Changing a nanobody against the RelE toxin

The target was the addiction module toxin RelE from Chloroflexota, possibly just one domain of it.

Target sequence: MKIELQYRGQKFNIYAIINDDGRCPSIDFLEQVKQNDPASHKSLVNLYTRHADHGPIKNIRKSRLLRGNLLEFKSRQGDRILYFYLPAGKTILTNGFHKGVPAETEYRKAERMREQFLREGENV

Starting nanobody, numbered sequentially: QVQLVESGGALVQPGGSLRLSCAASGFDVSLYSVRWYRQAPGKEREWVAGMTYIEGFTSYEDSVKGRFTISRDDARNTVYLQMNSLKPEDTAVYYCNVYLGKYYWGQGTQVTVSS

Predicted complex (target, then binder):
């Protein structure tokens, strides 16, 4: 499991998880949103680029801590990208989902990706 | 009909250079993230490099960083992988991919680095 740079900012660099099979769930989601709801795509990209350049988003309707070390960016349209932090100013995107999708399943998916990534980085 | 066709694979000596091409048809390559992978005999396919659709940022697997460069020619609808300082461990079939509602892969191009 690898991370791929998506955006270089003044405060954070944004990375996306690449699974071993070559899938990139967060960016694949963004590309789908771009096709189906361009305003929502713009909203999400603006959130993570603003986070990268200026620091964490203060408005809890746009970004918030969900539980433990899992956070979200949320577009005005209700589309979400899940993320976590690593040291040295890294923000790691895991997966995204639409409003109305069972959020708990997506939270667990993000937590499994984070656990696997951290375990592999510890030479497991 | 989305297609990716890799080319430019060859036999080269250690320290040599190659440029691989990923020619795309059926979509505009500048609007999607395109990634290079490689698969050595008996091993799993591994990610090598990527170029994002937002801003064209590039990323590399640690073992190729500084030696490989991904680039894009929008006029030719083609993504390149420039490979310098090639080592025997770079021997593999190289693939590009894109996601457009499903994953599309090219057929691959063989790179062999042997003294």
């Amino acid at each position: 499991m690898k991370i791929e740079l998506q955006y270089r900012g003044q405060k954070f660099n944004i990375y996306a998880i690449i699974n071993d099979d070559g899938r990139c769930p967060s960016i694949d989601f963004l590309e789908q949103v771009k096709q189906n709801d361009p305003a929502s795509h713009k909203s999400l990209v603006n959130l993570y680029t603003r986070h990268a350049d200026h620091g964490p988003i203060k408005n809890i309707r746009k970004s918030r801590l969900l539980r433990g070390n899992l956070l979200e960016f949320k577009s005005r349209q209700g589309d979400r990208i899940l993320y976590f932090y690593l040291p040295a100013g890294k923000t790691i995107l895991t997966n995204g989902f639409h409003k109305g999708v069972p959020a708990e399943t997506e939270y667990r998916k993000a937590e499994r990706m984070r656990e696997q990534f951290l375990r592999e980085g510890e030479n497991v | 009909q989305v297609q990716l066709v890799e080319s430019g694979g060859a036999l080269v000596q250690p320290g040599g250079s190659l440029r691989l091409s990923c020619a795309a048809s059926g979509f505009d390559v500048s609007l999607y993230s395109v990634r290079w992978y490689r698969q050595a005999p008996g091993k799993e396919r591994e990610w090598v490099a990527g170029m994002t659709y937002i801003e064209g940022f590039t990323s590399y697997e640690d073992s190729v960083k500084g030696r490989f460069t991904i680039s894009r020619d929008d006029a030719r609808n083609t993504v390149y992988l420039q490979m310098n300082s090639l080592k025997p461990e770079d021997t593999a079939v190289y693939y590009c991919n894109v996601y457009l509602g499903k994953y599309y892969w090219g057929q691959g191009t063989q790179v062999t680095v042997s003294s």

Every structure and binding outcome here was computed rather than measured.

Round 1 tried S59V in the nanobody's CDR2. The starting design had no reliable pose, so the serine had no known partners. The variant was predicted to lose affinity. It found no reliable pose either, leaving the drop unexplained, and the start remained the working design.

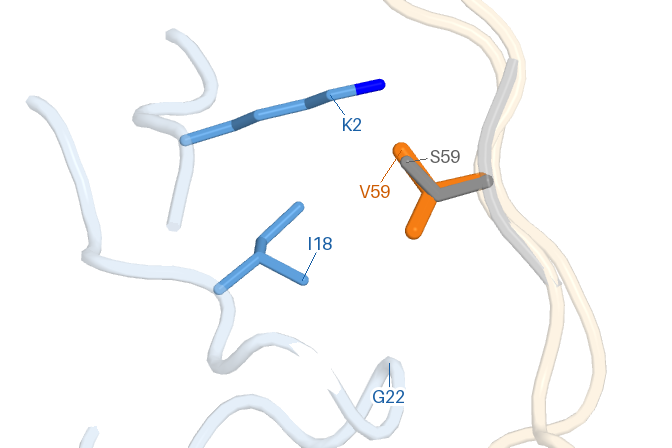
S59V near target K2, I18 and G22, with the old side chain gray, the new one orange and target residues blue. Here and below, any dashes link polar atoms that lie close in one sampled model; the text goes by what most predictions agree on, which may be fewer bonds.

Round 2 made T52S, also in CDR2, where the threonine's contacts were likewise unknown. This variant was probably a far stronger binder, and it became the working design. A clear pose emerged, with S52 resting against target Q6 and hydrogen bonding to it. Serine keeps threonine's hydroxyl but lacks its methyl, which suggests that space was tight beside this target strand.

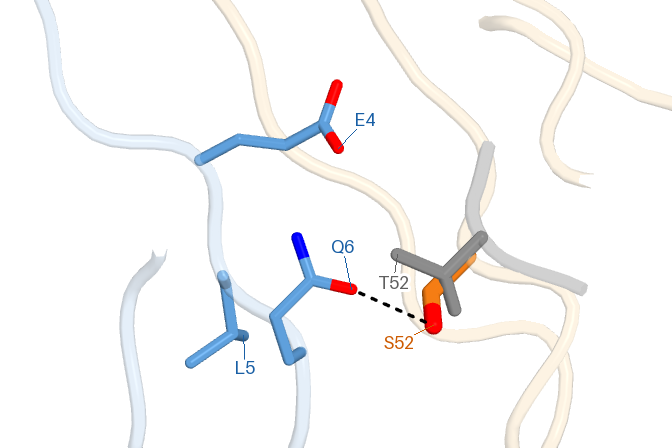
T52S beside target E4, L5 and Q6.

Round 3 tested R35L in CDR1. The arginine had formed a salt bridge with target E4 and lain against I18 and C24. Predicted engagement fell sharply against the working design. The pose dissolved, perhaps because leucine can pack but offers no charge to pair with the glutamate.

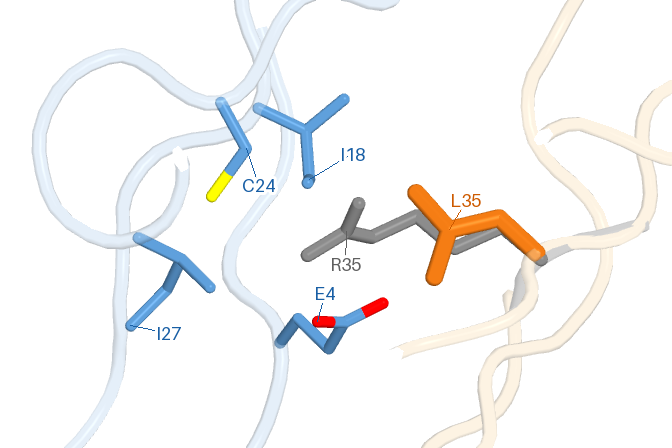
R35L with target E4, I18, C24 and I27.

Round 4 tried S33M in CDR1, where serine had hydrogen bonded to target E31 through both backbone and side chain. The model showed a large loss in affinity. Methionine kept the backbone bond and reached target I27, but the side-chain bond disappeared, as did some target contacts of the binder's R35 and S52. A long, nonpolar side chain may have crowded its neighbors.

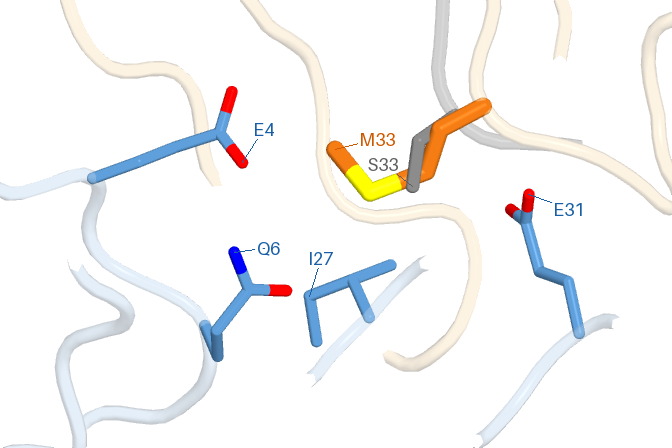
S33M among target E4, Q6, I27 and E31.

Round 5 combined R35Y + Y53F + T58Q. Binder R35 had held the salt bridge. In CDR2, Y53 had touched target I27, E31 and K34 and hydrogen bonded to H41, while T58 had grazed L5. The variant was probably a far weaker binder than the working design. No dependable pose remained. Losing the arginine was a plausible cause, though the three changes could not be separated.

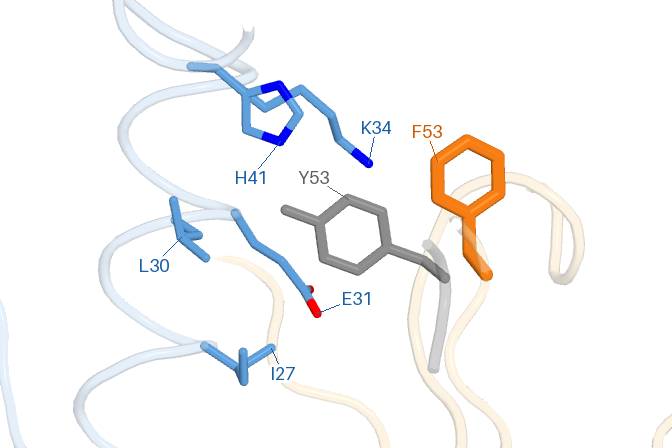
Y53F with target I27, E31, K34 and H41.

Round 6 tried L31Y + Y53F + Y99G. The backbone of L31, in CDR1, had bonded to target K34, Y53 had bonded to target H41, and Y99, in CDR3, had leaned on target D28. Predicted engagement declined. The backbone bond survived, F53 touched target I27, H41 and V45 without a hydrogen bond, and G99 only brushed target E31. Binder I54 gained packing, but perhaps too little to offset the missing ring at 99.

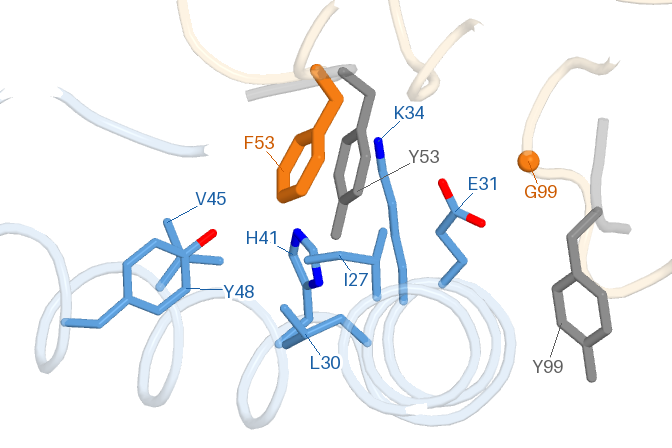
Y53F and Y99G near target I27, E31, H41 and V45.

Round 7 made S52L + S59Y + Y99N. S52 had bonded to target Q6, S59 had touched target E4 and bonded to the backbone of L5, and Y99 had rested on target D28. Computed affinity dropped steeply. No pose held, possibly because two larger side chains could not fit where serines had hugged the strand.

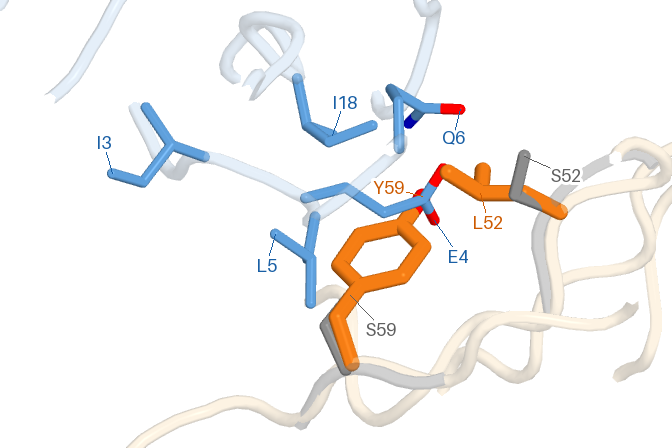
S59Y and S52L along target E4, L5 and Q6.

Round 8 tested S33G + R35P + S52W, replacing the binder's partners for target E31, E4 and Q6, respectively. This was probably a much weaker binder than the working design. It had no convincing pose. Three polar side chains had gone at once and proline may have distorted the backbone, so no single change could be blamed.

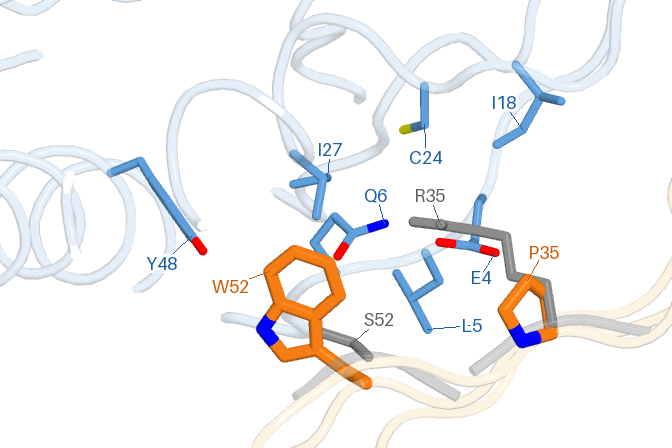
S52W and R35P with target E4, Q6, I18 and C24.

Round 9 tried S52F alone, replacing the serine that bonded to target Q6. Predicted engagement was greatly reduced. The pose was lost, consistent with a site too cramped for a ring.

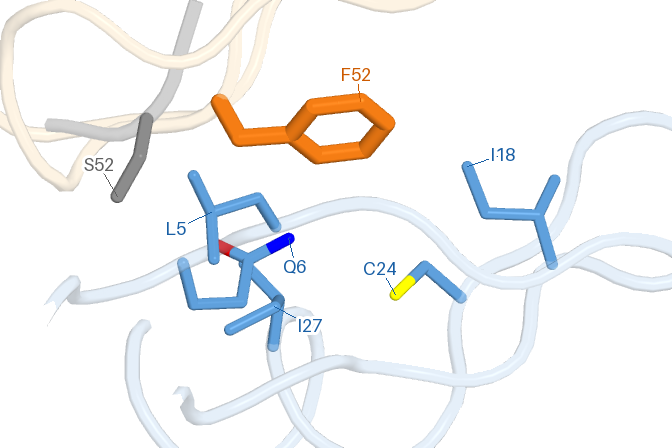
S52F near target L5, Q6, I18 and I27.

Round 10 combined S52T + L100D + K102E. S52 had bonded to target Q6, while in CDR3, L100 had skimmed target Q35 and K102 had no lasting partner. The model showed a large loss in affinity. Like the start, which also had T52, the variant never settled into a pose. The new negative charges may also have suited the nearby acidic target helix poorly.

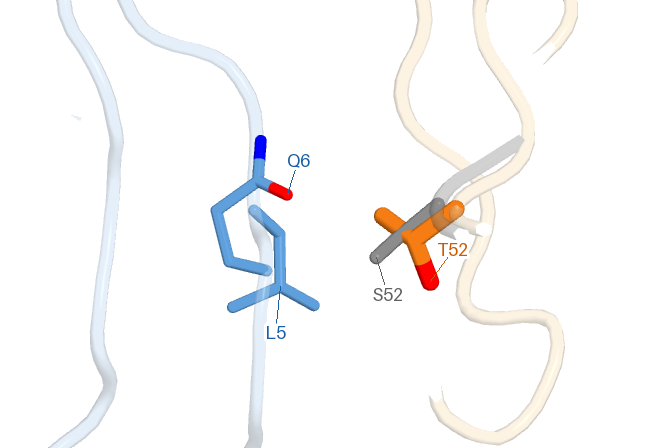
S52T beside target L5 and Q6.

Round 11 made S52W by itself, again at the serine facing target Q6. The variant was probably far weaker than the working design. It lacked a reliable pose, so tryptophan alone could undo the fit, presumably through its bulk.

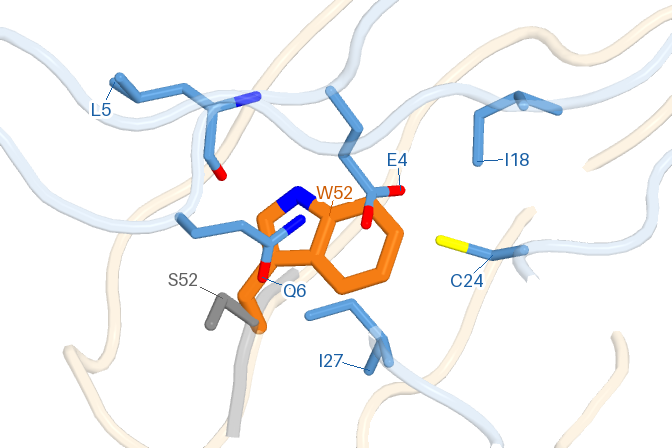
S52W with target Q6, I18, C24 and I27.

Round 12 tried L31D + V34M + Y53S. L31 had bonded to target K34 through its backbone, V34 in CDR1 had no regular target contact, and Y53 had spanned target I27, E31, K34 and H41. Predicted engagement improved, making this the working design. D31 kept the backbone bond, M34 stayed off the target, and S53 only grazed target E31. Binder S33 lost its bonds to E31, and S52 switched to the backbone of target Q6. The binder may have sat better against the strand, but the contacts did not clearly explain the gain.

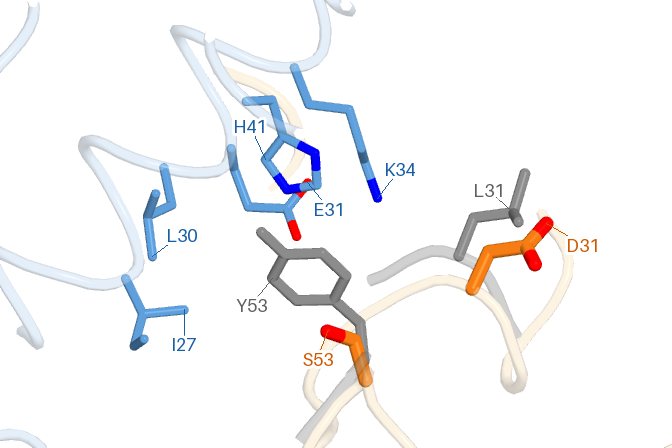
Y53S and L31D near target I27, E31, K34 and H41.

Round 13 tested L100N, where leucine had made only glancing contact with target Q35. Computed affinity rose, and the change was carried forward. The backbone of N100 now hydrogen bonded to Q35. A polar residue probably suited this polar stretch of helix better, letting the loop settle against it.

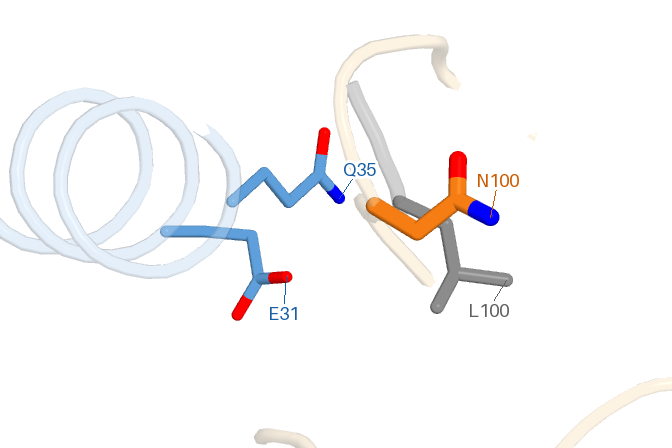
L100N beside target E31 and Q35.

Round 14 made D31V, at the residue whose backbone bonded to target K34. The variant was probably about as good a binder as the working design, which stayed unchanged. Valine kept the same bond, suggesting that the aspartate's charge mattered little.

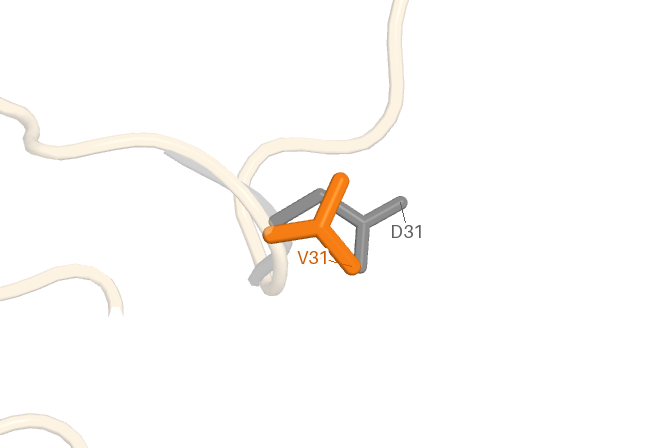
D31V, with no target residue close enough to be drawn.

Round 15 combined S52Y + F57W + Y103H. S52 had bonded to the backbone of target Q6, F57 in CDR2 had covered target L5 through R8, and Y103 in CDR3 had touched target R23 and bonded to D28. Predicted engagement fell a long way. The pose shifted, with Y52 bonding to the backbone of target G22, W57 to target Q6 and H103 to target R23. Binder R35 stopped packing against target E4. The larger rings may have pushed the binder out of its seat.

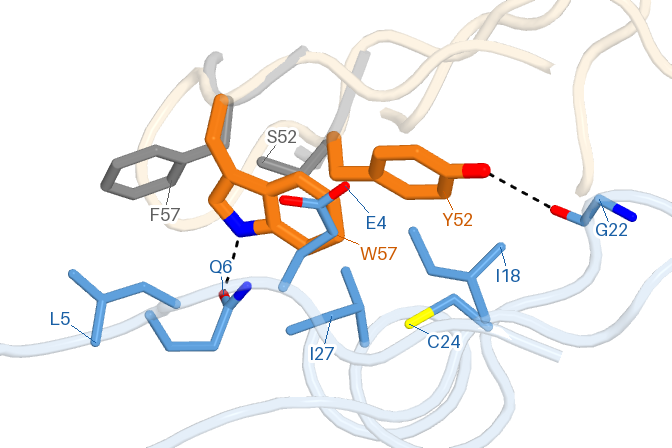
F57W and S52Y among target E4, Q6, I18, G22 and C24.

Round 16 tried Y99R. The tyrosine had lain across target D28, E31 and Q32, hydrogen bonding to Q32. The model showed a loss in affinity relative to the working design. Arginine made salt bridges with D28 and E31 but gave up Q32. Exposed salt bridges compete with water, and these may have been worth less than the ring's broad contact.

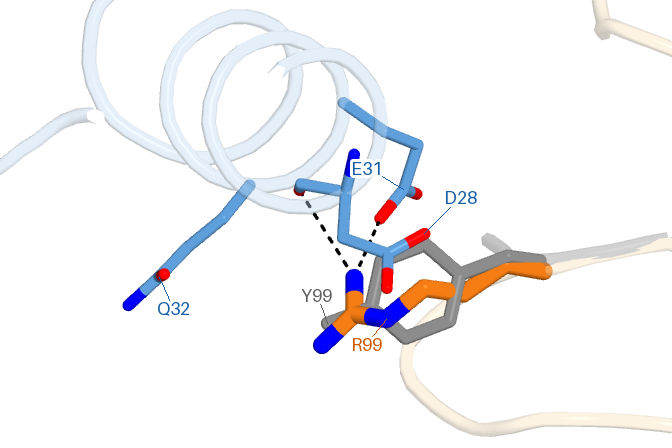
Y99R against target D28, E31 and Q32.

Round 17 made G101L in CDR3, where glycine had just brushed target Q35. The variant was probably on a par with the working design and was not kept. Leucine rested on target Q32 and Q35, binder N100 bonded to Q35 by side chain instead of backbone, and binder Y103 gained a bond to the backbone of target C24. These extra contacts brought no clear predicted benefit.

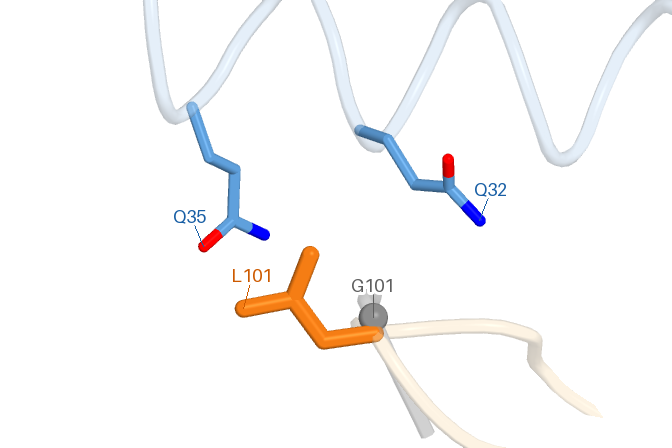
G101L beside target Q32 and Q35.

Round 18 tested S33N + E55G + G101L. S33 had been lightly touching target Q6 and I27, E55 in CDR2 had grazed target Y7, and G101 had grazed target Q35. Predicted engagement improved, and all three changes were kept. N33 hydrogen bonded to target E4 and Q6 and packed against I27, G55 made no lasting contact, and L101 sat as in round 17. Since G101L alone had been neutral, asparagine's new bonds were a likely source of the gain, though E55G or the combination could have contributed.

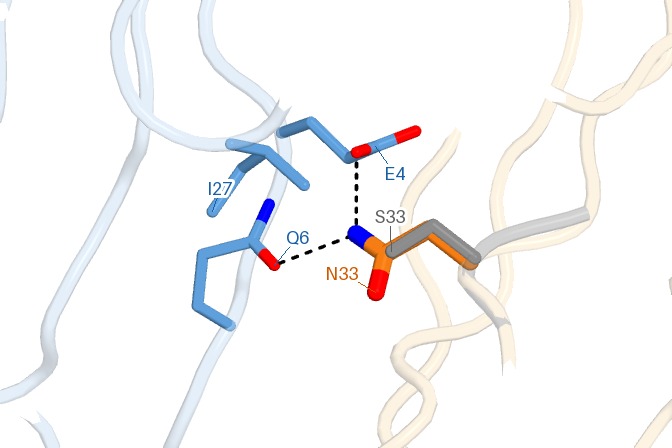
S33N with target E4, Q6 and I27.

That variant was the best overall, predicted to bind far better than the start and with a confidently modelled interface. It carried L31D + S33N + V34M + T52S + Y53S + E55G + L100N + L101 in place of G101.

Final sequence: QVQLVESGGALVQPGGSLRLSCAASGFDVSDYNMRWYRQAPGKEREWVAGMSSIGGFTSYEDSVKGRFTISRDDARNTVYLQMNSLKPEDTAVYYCNVYNLKYYWGQGTQVTVSS

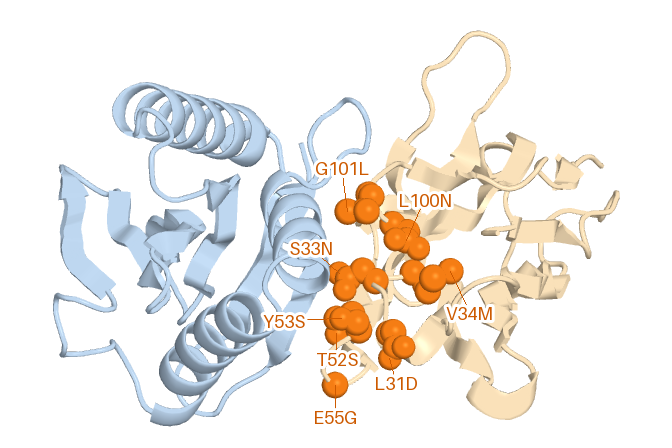
The final complex, with the target pale blue, the binder pale orange and the side chains changed from the start as orange spheres.

The predictions favor a binder that grips both the target strand from K2 to R8 and the helix from I27 to Q35. Along the strand, they favor serine at binder position 52 for target Q6, arginine at 35 for target E4, and probably asparagine at 33 to reach both. Binder S59 bonded to the strand's backbone and F57 covered target L5, Y7 and R8. The framework helped too, with W47 against target E4 and I18, E61 paired with target K2, and Y37 bonded to the backbone of target G22.

On the helix, the predictions favor tyrosine at binder position 99 across target D28, E31 and Q32, and polar asparagine at 100 for target Q35, with binder Y103 bonding to target D28. Binder positions 31 and 101 looked tolerant, and 53 did not need a ring. They disfavor anything larger than serine at 52, even threonine, along with losing the arginine at 35, placing methionine at 33, or trading the tyrosine at 99 for salt bridges.